# Minibinder mutants against a DeoR family transcriptional regulator

This site on a DeoR family transcriptional regulator from Bacillales mixes nonpolar side chains, charged groups and the backbone of a strand. A binder has to cover the greasy surface while finding partners for the polar atoms that it shields from water.

Target sequence: MYQEERIQAILSHMAEYGRVNIGDICTLFEVSRDTARRDLVKMDELGLIIRTHGGAVLPLKPKEIYPYKDRLTRESTGKINIGRYAASLIEDGDTVILDASTTVQYAAERITSLNVTAVTNSIDIADTLSGKDNVRTYLLGGELHPRHRFLYGPATIAKLAEYRADKLLLGAGAIAEEGLFFPYEDEGFVKREMIRRAKQVILLADHTKFDKSMFFKIADLEAVSLMITDLPPKPDMMNYLEQHQIELIIVSEENTHDKNDSK

Starting minibinder, 79 residues: RSITITVTHDGVTLESEAEIVRIDDYVYGRAPFTFTDADGTTTMPVYAPLDLEDEEPQSHRFRTVLPNGKSGDVEVRYD

Predicted starting complex, target first:
């Protein structure tokens, strides 16, 4: 029996019983434990099951909880919800540094507090803020990265070093116990200086950024005061954040919000 | 294996069995919680992180918020 045929038969069994263990597969299909384990690994890679100790279970039918359309909307909604909550943390009279990040841009769009002073190296965030009467905007100069649309270089860092801010809204490419990471050193140096300039460092990142590293380490994870995300990271990361007194806020999906295309 | 999520909002605690779901490379327990207060009725979908390959009983605690600022203290427990 080919693996694909056996996988379909395992799924048929699970459709009736909700679960399977390795012993059941071995008995039903007369295969070794190694073969059964490889079948479950393949099925897990395909998203057909969830592996457990010694077997597997079926997820709830995705259509009723996570249809494809809702997953796409939820991903976009997740970044918007992170941004909206972060914007609500900005207080009247605050000076804030806004990092060049699409998630931070959603926050910038939603700042409603009065007499806010914003500092950014993002041309898109500066453009967004230019239409707001409640925000006085400082756009850091320097060399423009045309694809990633941020300003960087020695002049950018030198100017940023002259400032002090109450809050930083920071994005990251990757988050691990080892620290915060980004793929590009030039922007990484700007992000590192932003961290030095702020009294409170607030990280905005969706769940896809956790348990990863990249080429450039921006800072130790302990440099972050508060993390705002859309779904919890793995249990080990949850424990690490608690141990190091890093606050974690999970922003749940809101069902009553107007559609907001990322276009 | 039984997975229970409790959420406390404004001193009111609700409890539900969680359904196991997979989102990207992560496994969660999911349950919707509906709260009614002076501002109306709000449904909060709660996702709790799981490691189903771990044999030991586990519990996790965290805070979840809606974009409108309403929040709940979450506890997930499974054995």
């Amino acid at each position: 029996m080919y693996q694909e045929e056996r996988i379909q038969a395992i799924l048929s069994h699970m459709a009736e019983y909700g679960r399977v263990n390795i012993g059941d597969i071995c008995t039903l299909f007369e295969v070794s434990r190694d073969t059964a384990r490889r079948d479950l690994v393949k099925m897990d890679e395909l998203g057909l099951i969830i592996r457990t100790h010694g077997g597997a279970v079926l997820p709830l039918k995705p259509k009723e909880i996570y249809p494809y359309k809702d997953r796409l909307t939820r991903e976009s909604t997740g970044k918007i919800n992170i941004g909206r909550y972060a914007a609500s943390l900005i207080e009247d009279g605050d000076t804030v540094i806004l990092d060049a990040s699409t998630t931070v841009q959603y926050a910038a769009e939603r700042i409603t507090s009065l007499n806010v002073t914003a500092v950014t190296n993002s041309i898109d965030i500066a453009d967004t803020l230019s239409g707001k009467d409640n925000v006085r905007t400082y756009l850091l100069g320097g060399e423009l990265h045309p694809r990633h649309r941020f300003l960087y270089g020695p002049a950018t860092i030198a100017k940023l070093a002259e400032y002090r801010a109450d809050k930083l809204l920071l994005g990251a490419g990757a988050i691990a116990e080892e620290g915060l990471f980004f793929p590009y050193e030039d922007e990484g140096f700007v992000k590192r200086e932003m961290i030095r300039r702020a009294k409170q460092v607030i990280l905005l990142a969706d769940h896809t950024k956790f348990d990863k590293s990249m080429f450039f380490k921006i800072a130790d994870l302990e440099a972050v005061s508060l993390m705002i995300t859309d779904l919890p990271p793995k249990p080990d990361m949850m424990n690490y954040l608690e141990q190091h007194q890093i606050e974690l806020i999970i922003v749940s999906e809101e069902n009553t919000h107007d559609k907001n295309d990322s276009k | 294996r039984s997975i229970t999520i409790t959420v406390t909002h404004d001193g009111v605690t609700l409890e539900s069995e969680a359904e196991i779901v997979r989102i990207d490379d992560y496994v969660y327990g999911r349950a919707p919680f509906t709260f009614t207060d002076a501002d109306g009725t709000t449904t909060m979908p709660v996702y709790a992180p799981l490691d189903l390959e771990d044999e030991e009983p586990q519990s996790h605690r965290f805070r979840t918020v809606l974009p409108n600022g309403k929040s709940g203290d979450v506890e997930v427990r499974y054995d």

All structures and binding outcomes here come from computation, and none has been measured. Mutations are always in the binder, and each mutant is compared with the working design, the best one up to that point.

1. I20V, L50K and L66F alter Ile20, which pairs with the backbone of target Leu60, Leu50, which grazes target Pro235, and Leu66, which rests on target Ser252. Predicted affinity decreases sharply. The mutant cannot be placed reliably on the target, so contacts offer no explanation. The start remains the working design.

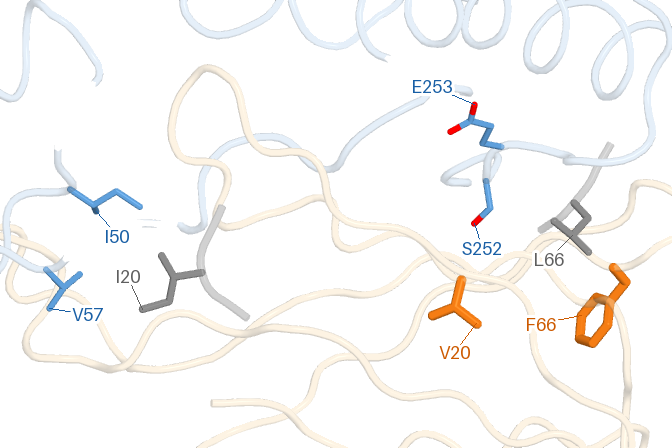
I20V and L66F, overlaid on the earlier pose near target Ile50, Val57, Ser252 and Glu253, with old side chains gray, new ones orange and target residues blue. Dashes in these pictures mark polar contacts in a single prediction; the text follows the consensus of the predictions, so the two can differ.

2. R22K replaces an arginine that forms a salt bridge with target Asp44. Predicted affinity is about the same, and Arg22 stays. Lysine keeps the bridge and hydrogen-bonds to the backbone of that aspartate, suggesting that either positive side chain serves.

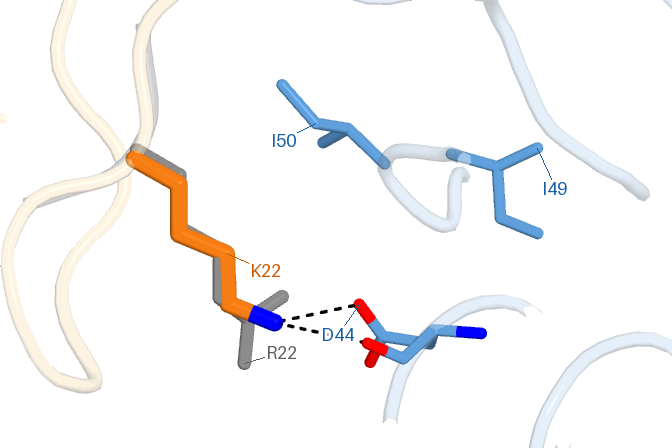
R22K beside target Asp44, Ile49 and Ile50.

3. I20M, M44N and Y47R change the backbone partner of target Leu60, a methionine brushing target Ser252 and a tyrosine lying against target Leu231. The mutant is predicted to bind worse and is dropped. Arg47 still meets target Leu231, but the binder shifts and Met20 has no stable contact. Arginine may suit a leucine surface less well than a ring does, though its effect is not isolated.

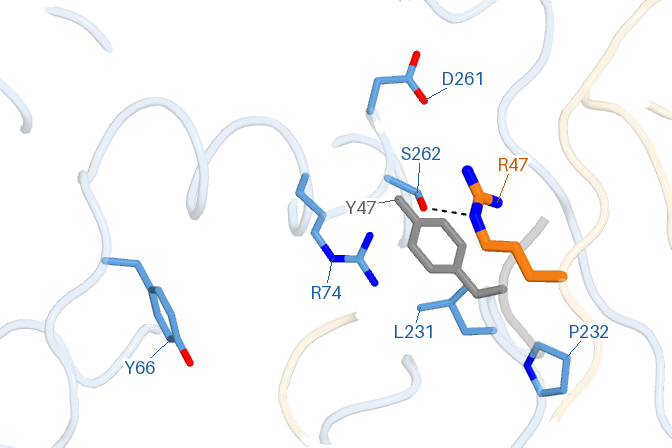
Y47R with target Tyr66, Arg74, Leu231 and Pro232.

4. S71V replaces a strand 7 serine that has no stable contact. This mutant is predicted to bind more tightly and becomes the working design. Val71 packs against target Tyr85, and the binder shifts so that its Pro49 reaches target Met238 and its Gln58 hydrogen-bonds to target Asn239. A small nonpolar side chain probably covers the aromatic ring better than a hydroxyl can.

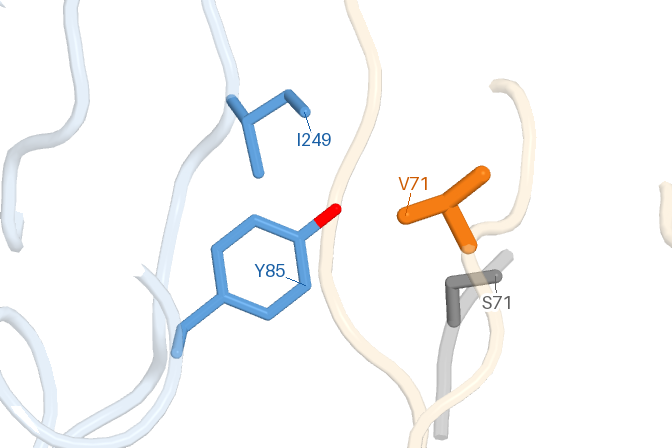
S71V beside target Tyr85 and Ile249.

5. P45E changes a strand 5 proline that now leans on target Glu254. Predicted affinity hardly moves, so Pro45 stays. Glu45 only skims target Ser252, Glu253 and Asn255, and binder Val71 loses target Tyr85, which suggests that this contact is not the whole benefit of valine.

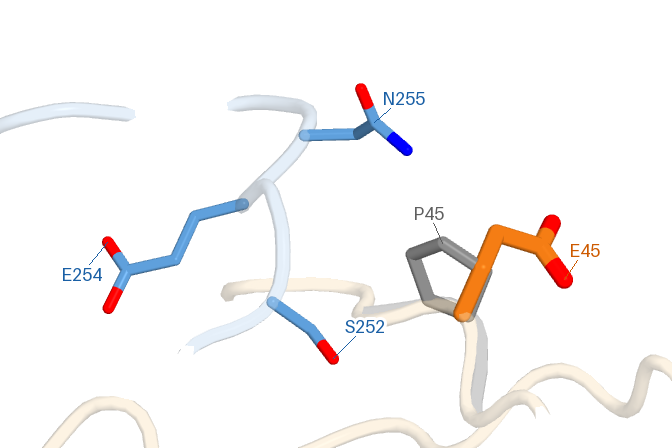
P45E near target Ser252, Glu254 and Asn255.

6. L50I swaps a loop leucine, in glancing contact with target Pro235, for its isomer. Predicted affinity increases, and Ile50 is carried forward. Its own contact remains marginal, but the pose moves: binder Tyr47 gains target Pro232, while binder Glu19, Ile20 and Arg22 lose their contacts with target Leu60 and Asp44. Branching nearer the backbone may reshape the loop and reseat the binder.

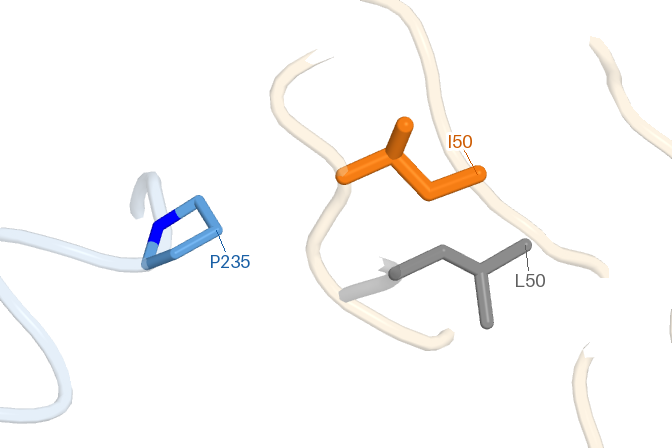
L50I next to target Pro235.

7. H9V, G29A and H60Y change two residues without lasting target contacts, plus His60, which sits on target Pro235 and Met238. The mutant is expected to be a much weaker binder and is discarded. Tyr60 keeps both partners, but the pose shifts and binder Arg63 loses its salt bridge to target Glu247. Val9 and Ala29 remain off the interface and might disturb the fold; the three effects cannot be separated.

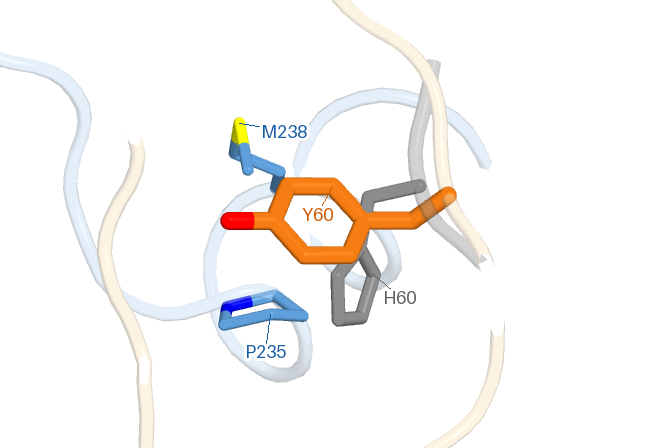
H60Y at target Pro235 and Met238, with the old binder overlaid on the new pose.

8. Y26R, T42S and V71I replace Tyr26 on target His207, the unengaged Thr42, and Val71 on target Tyr85. Predicted binding is essentially unchanged, and none is kept. Arg26 forms a salt bridge with target Asp211, bonds to the backbone of target Phe210 and lies against target Lys234. Ser42 grazes target Asp258, and Ile71 adds target Ile249. Gains and costs may cancel.

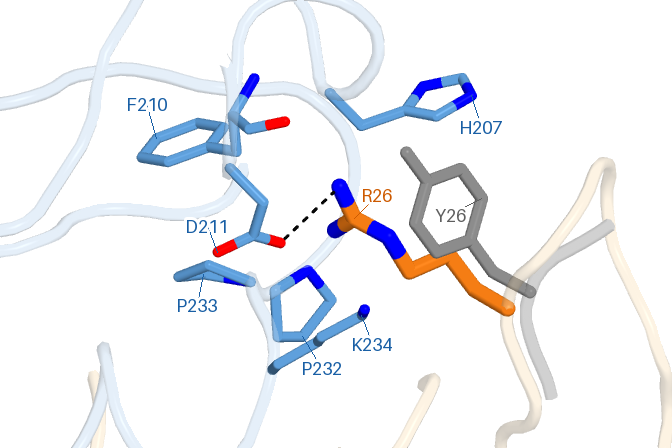
Y26R among target His207, Phe210, Asp211 and Lys234, with the old binder overlaid on the new pose.

9. D24G, T42E and I50L alter Asp24, which hydrogen-bonds to target His207, along with the unengaged Thr42 and Ile50 at the edge of target Pro235. The mutant is predicted to bind far more weakly and is set aside. None of the new residues holds a contact, and binder Ile23 and Tyr47 slip off target Leu231. Losing the hydrogen bond and undoing L50I plausibly both contribute.

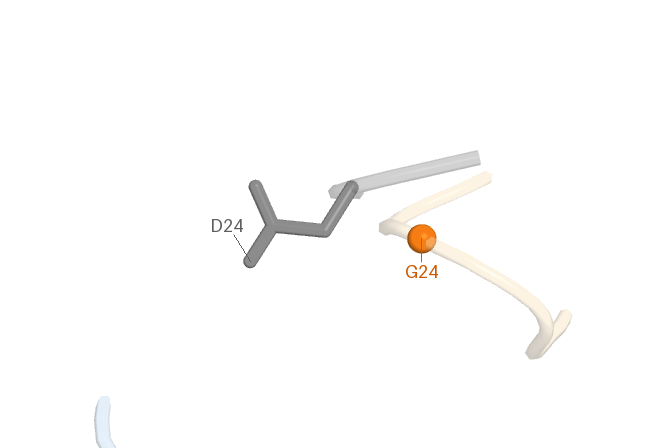
D24G, with the old binder overlaid on the new pose and no target residue near enough to draw.

10. Y47F, T64W and L66K change Tyr47 on target Leu231 and Pro232, Thr64, which hydrogen-bonds to the backbone of target Ile250, and Leu66, which brushes target Asn255. Predicted affinity decreases greatly, so the working design stands. Phe47 retains only the leucine contact, Trp64 packs against target Ile250 without the bond, and Lys66 has no stable partner. Tryptophan may be too bulky beside the paired strands, although it is not tested alone.

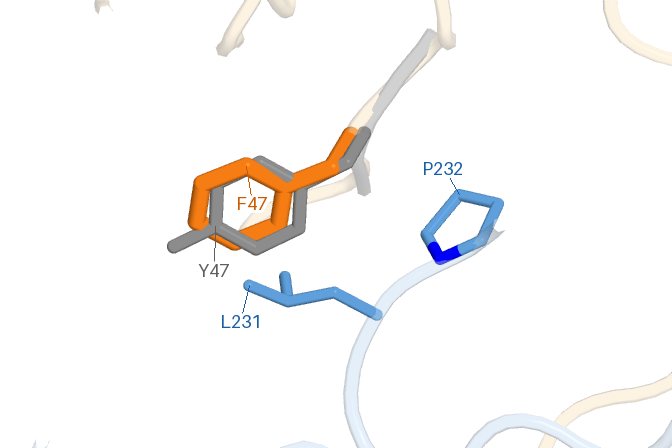
Y47F at target Leu231 and Pro232, with the old binder overlaid on the new pose.

11. T42S alone removes a methyl group from a strand 5 residue with no lasting target contact. The mutant is predicted to bind worse and is not kept. Ser42 is also unengaged, yet the pose shifts, trading contacts around target Phe210, Pro232 and Pro235. The contacts give no clear reason for the loss.

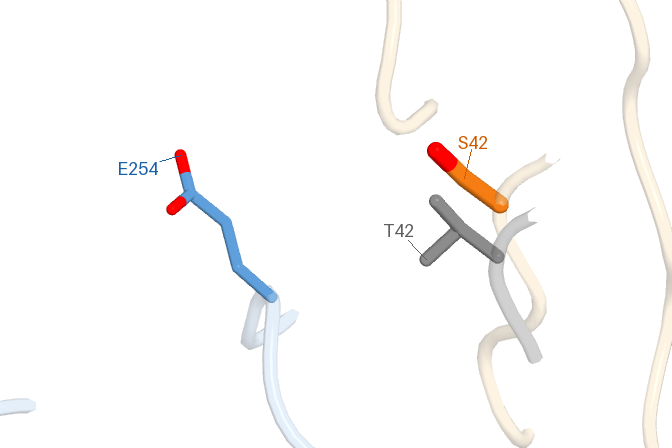
T42S near target Glu254.

12. V71I alone enlarges the valine resting on target Tyr85. Predicted affinity decreases, and Val71 stays. Ile71 touches both target Tyr85 and Ile249, so more contact need not mean a better fit. Isoleucine may crowd this spot, a cost that the other mutations in mutant 8 could have masked.

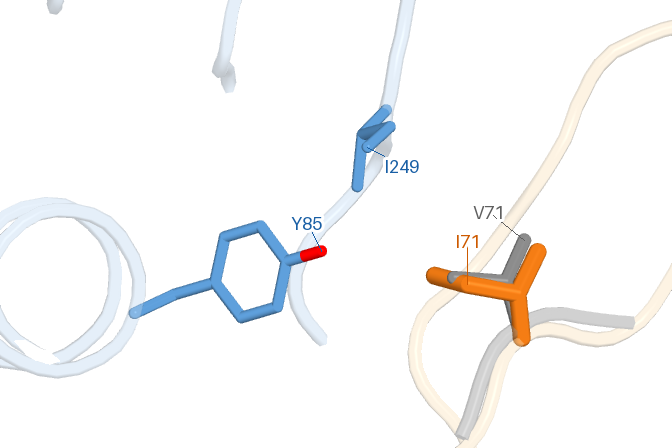
V71I at target Tyr85 and Ile249, with the old binder overlaid on the new pose.

13. R63V, V65F and L66H all fall in strand 6. Arg63 bridges to target Glu247 and pairs with the backbone of target Leu248 and Ile250; Val65 also pairs with that isoleucine and touches target Tyr85 and Val251; Leu66 skims target Asn255. The mutant is expected to be a far weaker binder and is dropped. The backbone bonds at both positions vanish, Phe65 disengages, and His66 takes over target Tyr85 and Val251. Disrupted strand pairing is the likely cause.

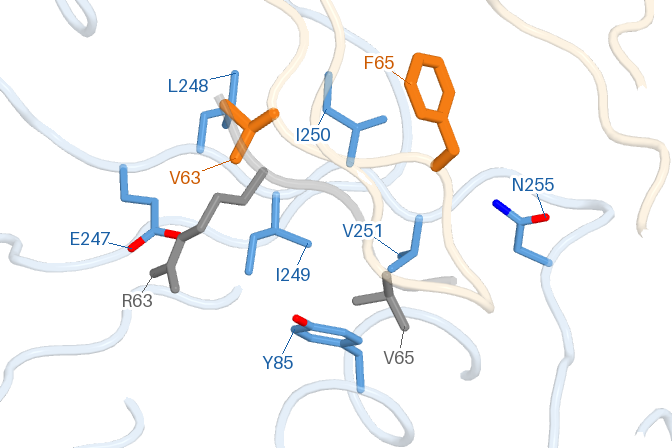
R63V and V65F beside target Tyr85 and the stretch from Glu247 to Val251.

14. T42S, H60F and V76S change the unengaged Thr42 and Val76, plus His60 on target Pro235 and Met238. The mutant is predicted to bind better, and all three enter the working design. Phe60 keeps both partners, Ser42 grazes target Lys259, and Ser76 stays off the interface. In the shifted pose, binder Tyr28 and Phe62 gain contacts with target Pro232, and binder Tyr26 bonds to target Asp211. A ring without the polar atoms of histidine or tyrosine may suit this greasy patch, but no mutant isolates H60F.

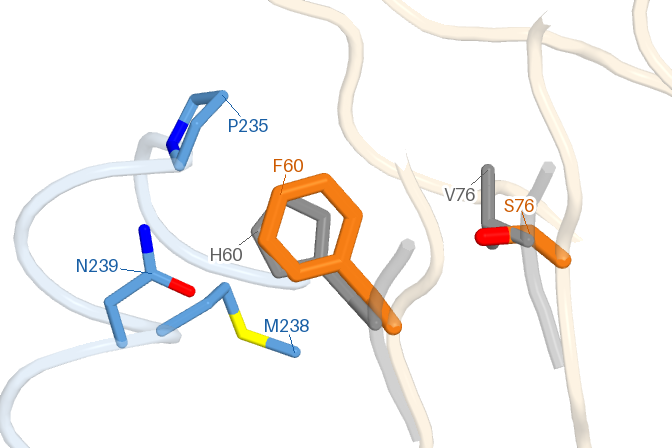
H60F and V76S, shown with target Pro235, Met238 and Asn239.

15. Y28F, S42D and V71I replace Tyr28, which covers target Leu231 and Pro232 and bonds to that proline's backbone, Ser42 near target Lys259, and Val71 on target Tyr85. Predicted affinity holds level, and none is adopted. Phe28 keeps the packing without the bond, Asp42 has no stable contact, and Ile71 again adds target Ile249. A new salt bridge from binder Asp25 to target Lys234 may offset any losses.

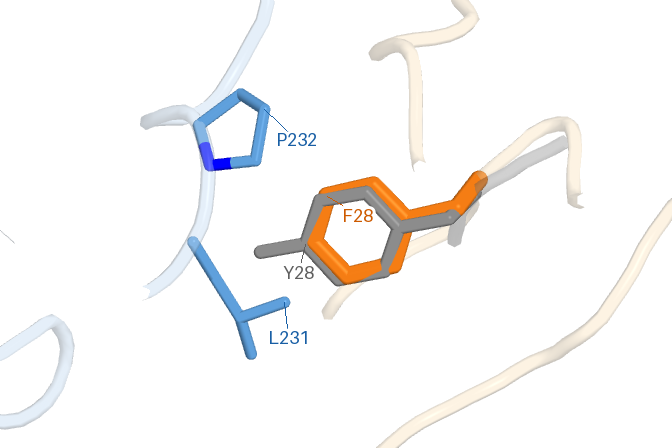
Y28F against target Leu231 and Pro232.

16. R63I replaces the arginine that bridges to target Glu247 and lies along target Ile249. The mutant is predicted to bind about as well, and Arg63 stays. Ile63 packs against both residues and preserves the backbone bonds to target Leu248 and Ile250, suggesting that pairing matters more here than charge.

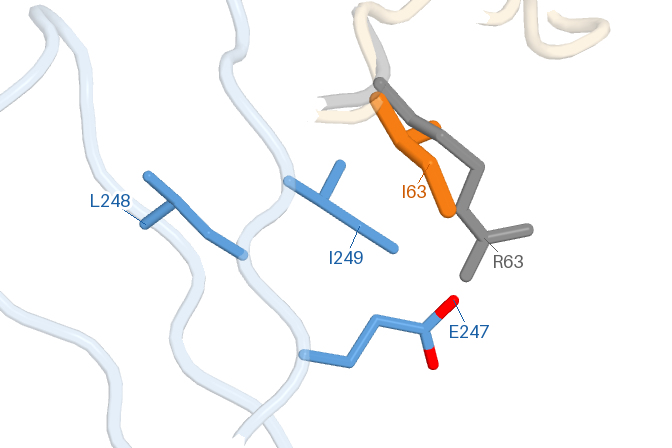
R63I beside target Glu247, Leu248 and Ile249.

17. R22Y, T64I and N68D alter the now unengaged Arg22, Thr64 with its bond to target Ile250, and Asn68, which brushes target Lys259. Predicted affinity shows little change, and the working design is retained. Tyr22 and Asp68 hold no contacts, while Ile64 packs against target Ile250. Compact nonpolar contact can apparently stand in for the hydrogen bond.

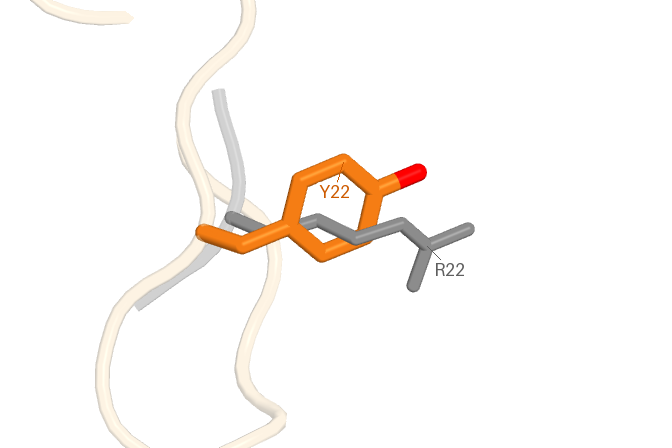
R22Y, with no target residue near enough to draw.

The best design overall is mutant 14, which carries T42S, L50I, H60F, S71V and V76S. It is predicted to bind far more tightly than the start, and its interface is modelled with confidence.

Final sequence: RSITITVTHDGVTLESEAEIVRIDDYVYGRAPFTFTDADGTSTMPVYAPIDLEDEEPQSFRFRTVLPNGKVGDVESRYD

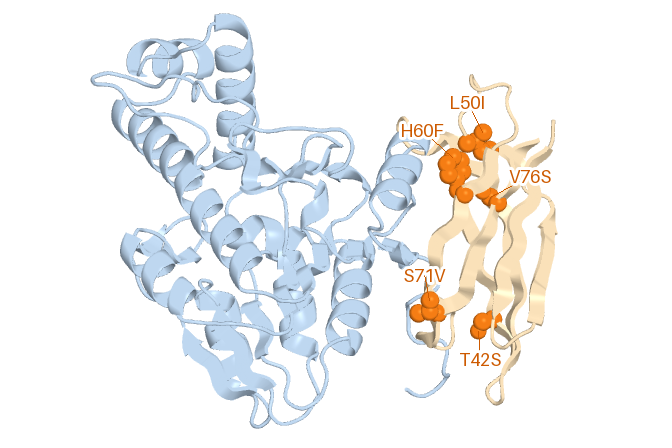
The final complex, with the target pale blue, the binder pale orange and side chains that differ from the start as orange spheres.

The predictions favor a binder whose positions 63 and 65 pair with the backbone of target Leu248 and Ile250. Position 63 accepts arginine or isoleucine, position 64 appears to accept threonine or isoleucine, and valines at 65 and 71 cover target Tyr85. At 71, valine is favored over both serine and isoleucine.

They also favor nonpolar cover over target Leu231, Pro232, Pro235 and Met238, supplied by binder Ile23, Pro49 and aromatic rings at 28, 47, 60 and 62, with isoleucine at loop position 50. Binder Asp24 and Tyr26 provide hydrogen bonds to target His207 and Asp211. Changes to avoid include large rings at 64 or 65, glycine at 24, arginine at 47 and tyrosine at 60, although each is seen only alongside other mutations.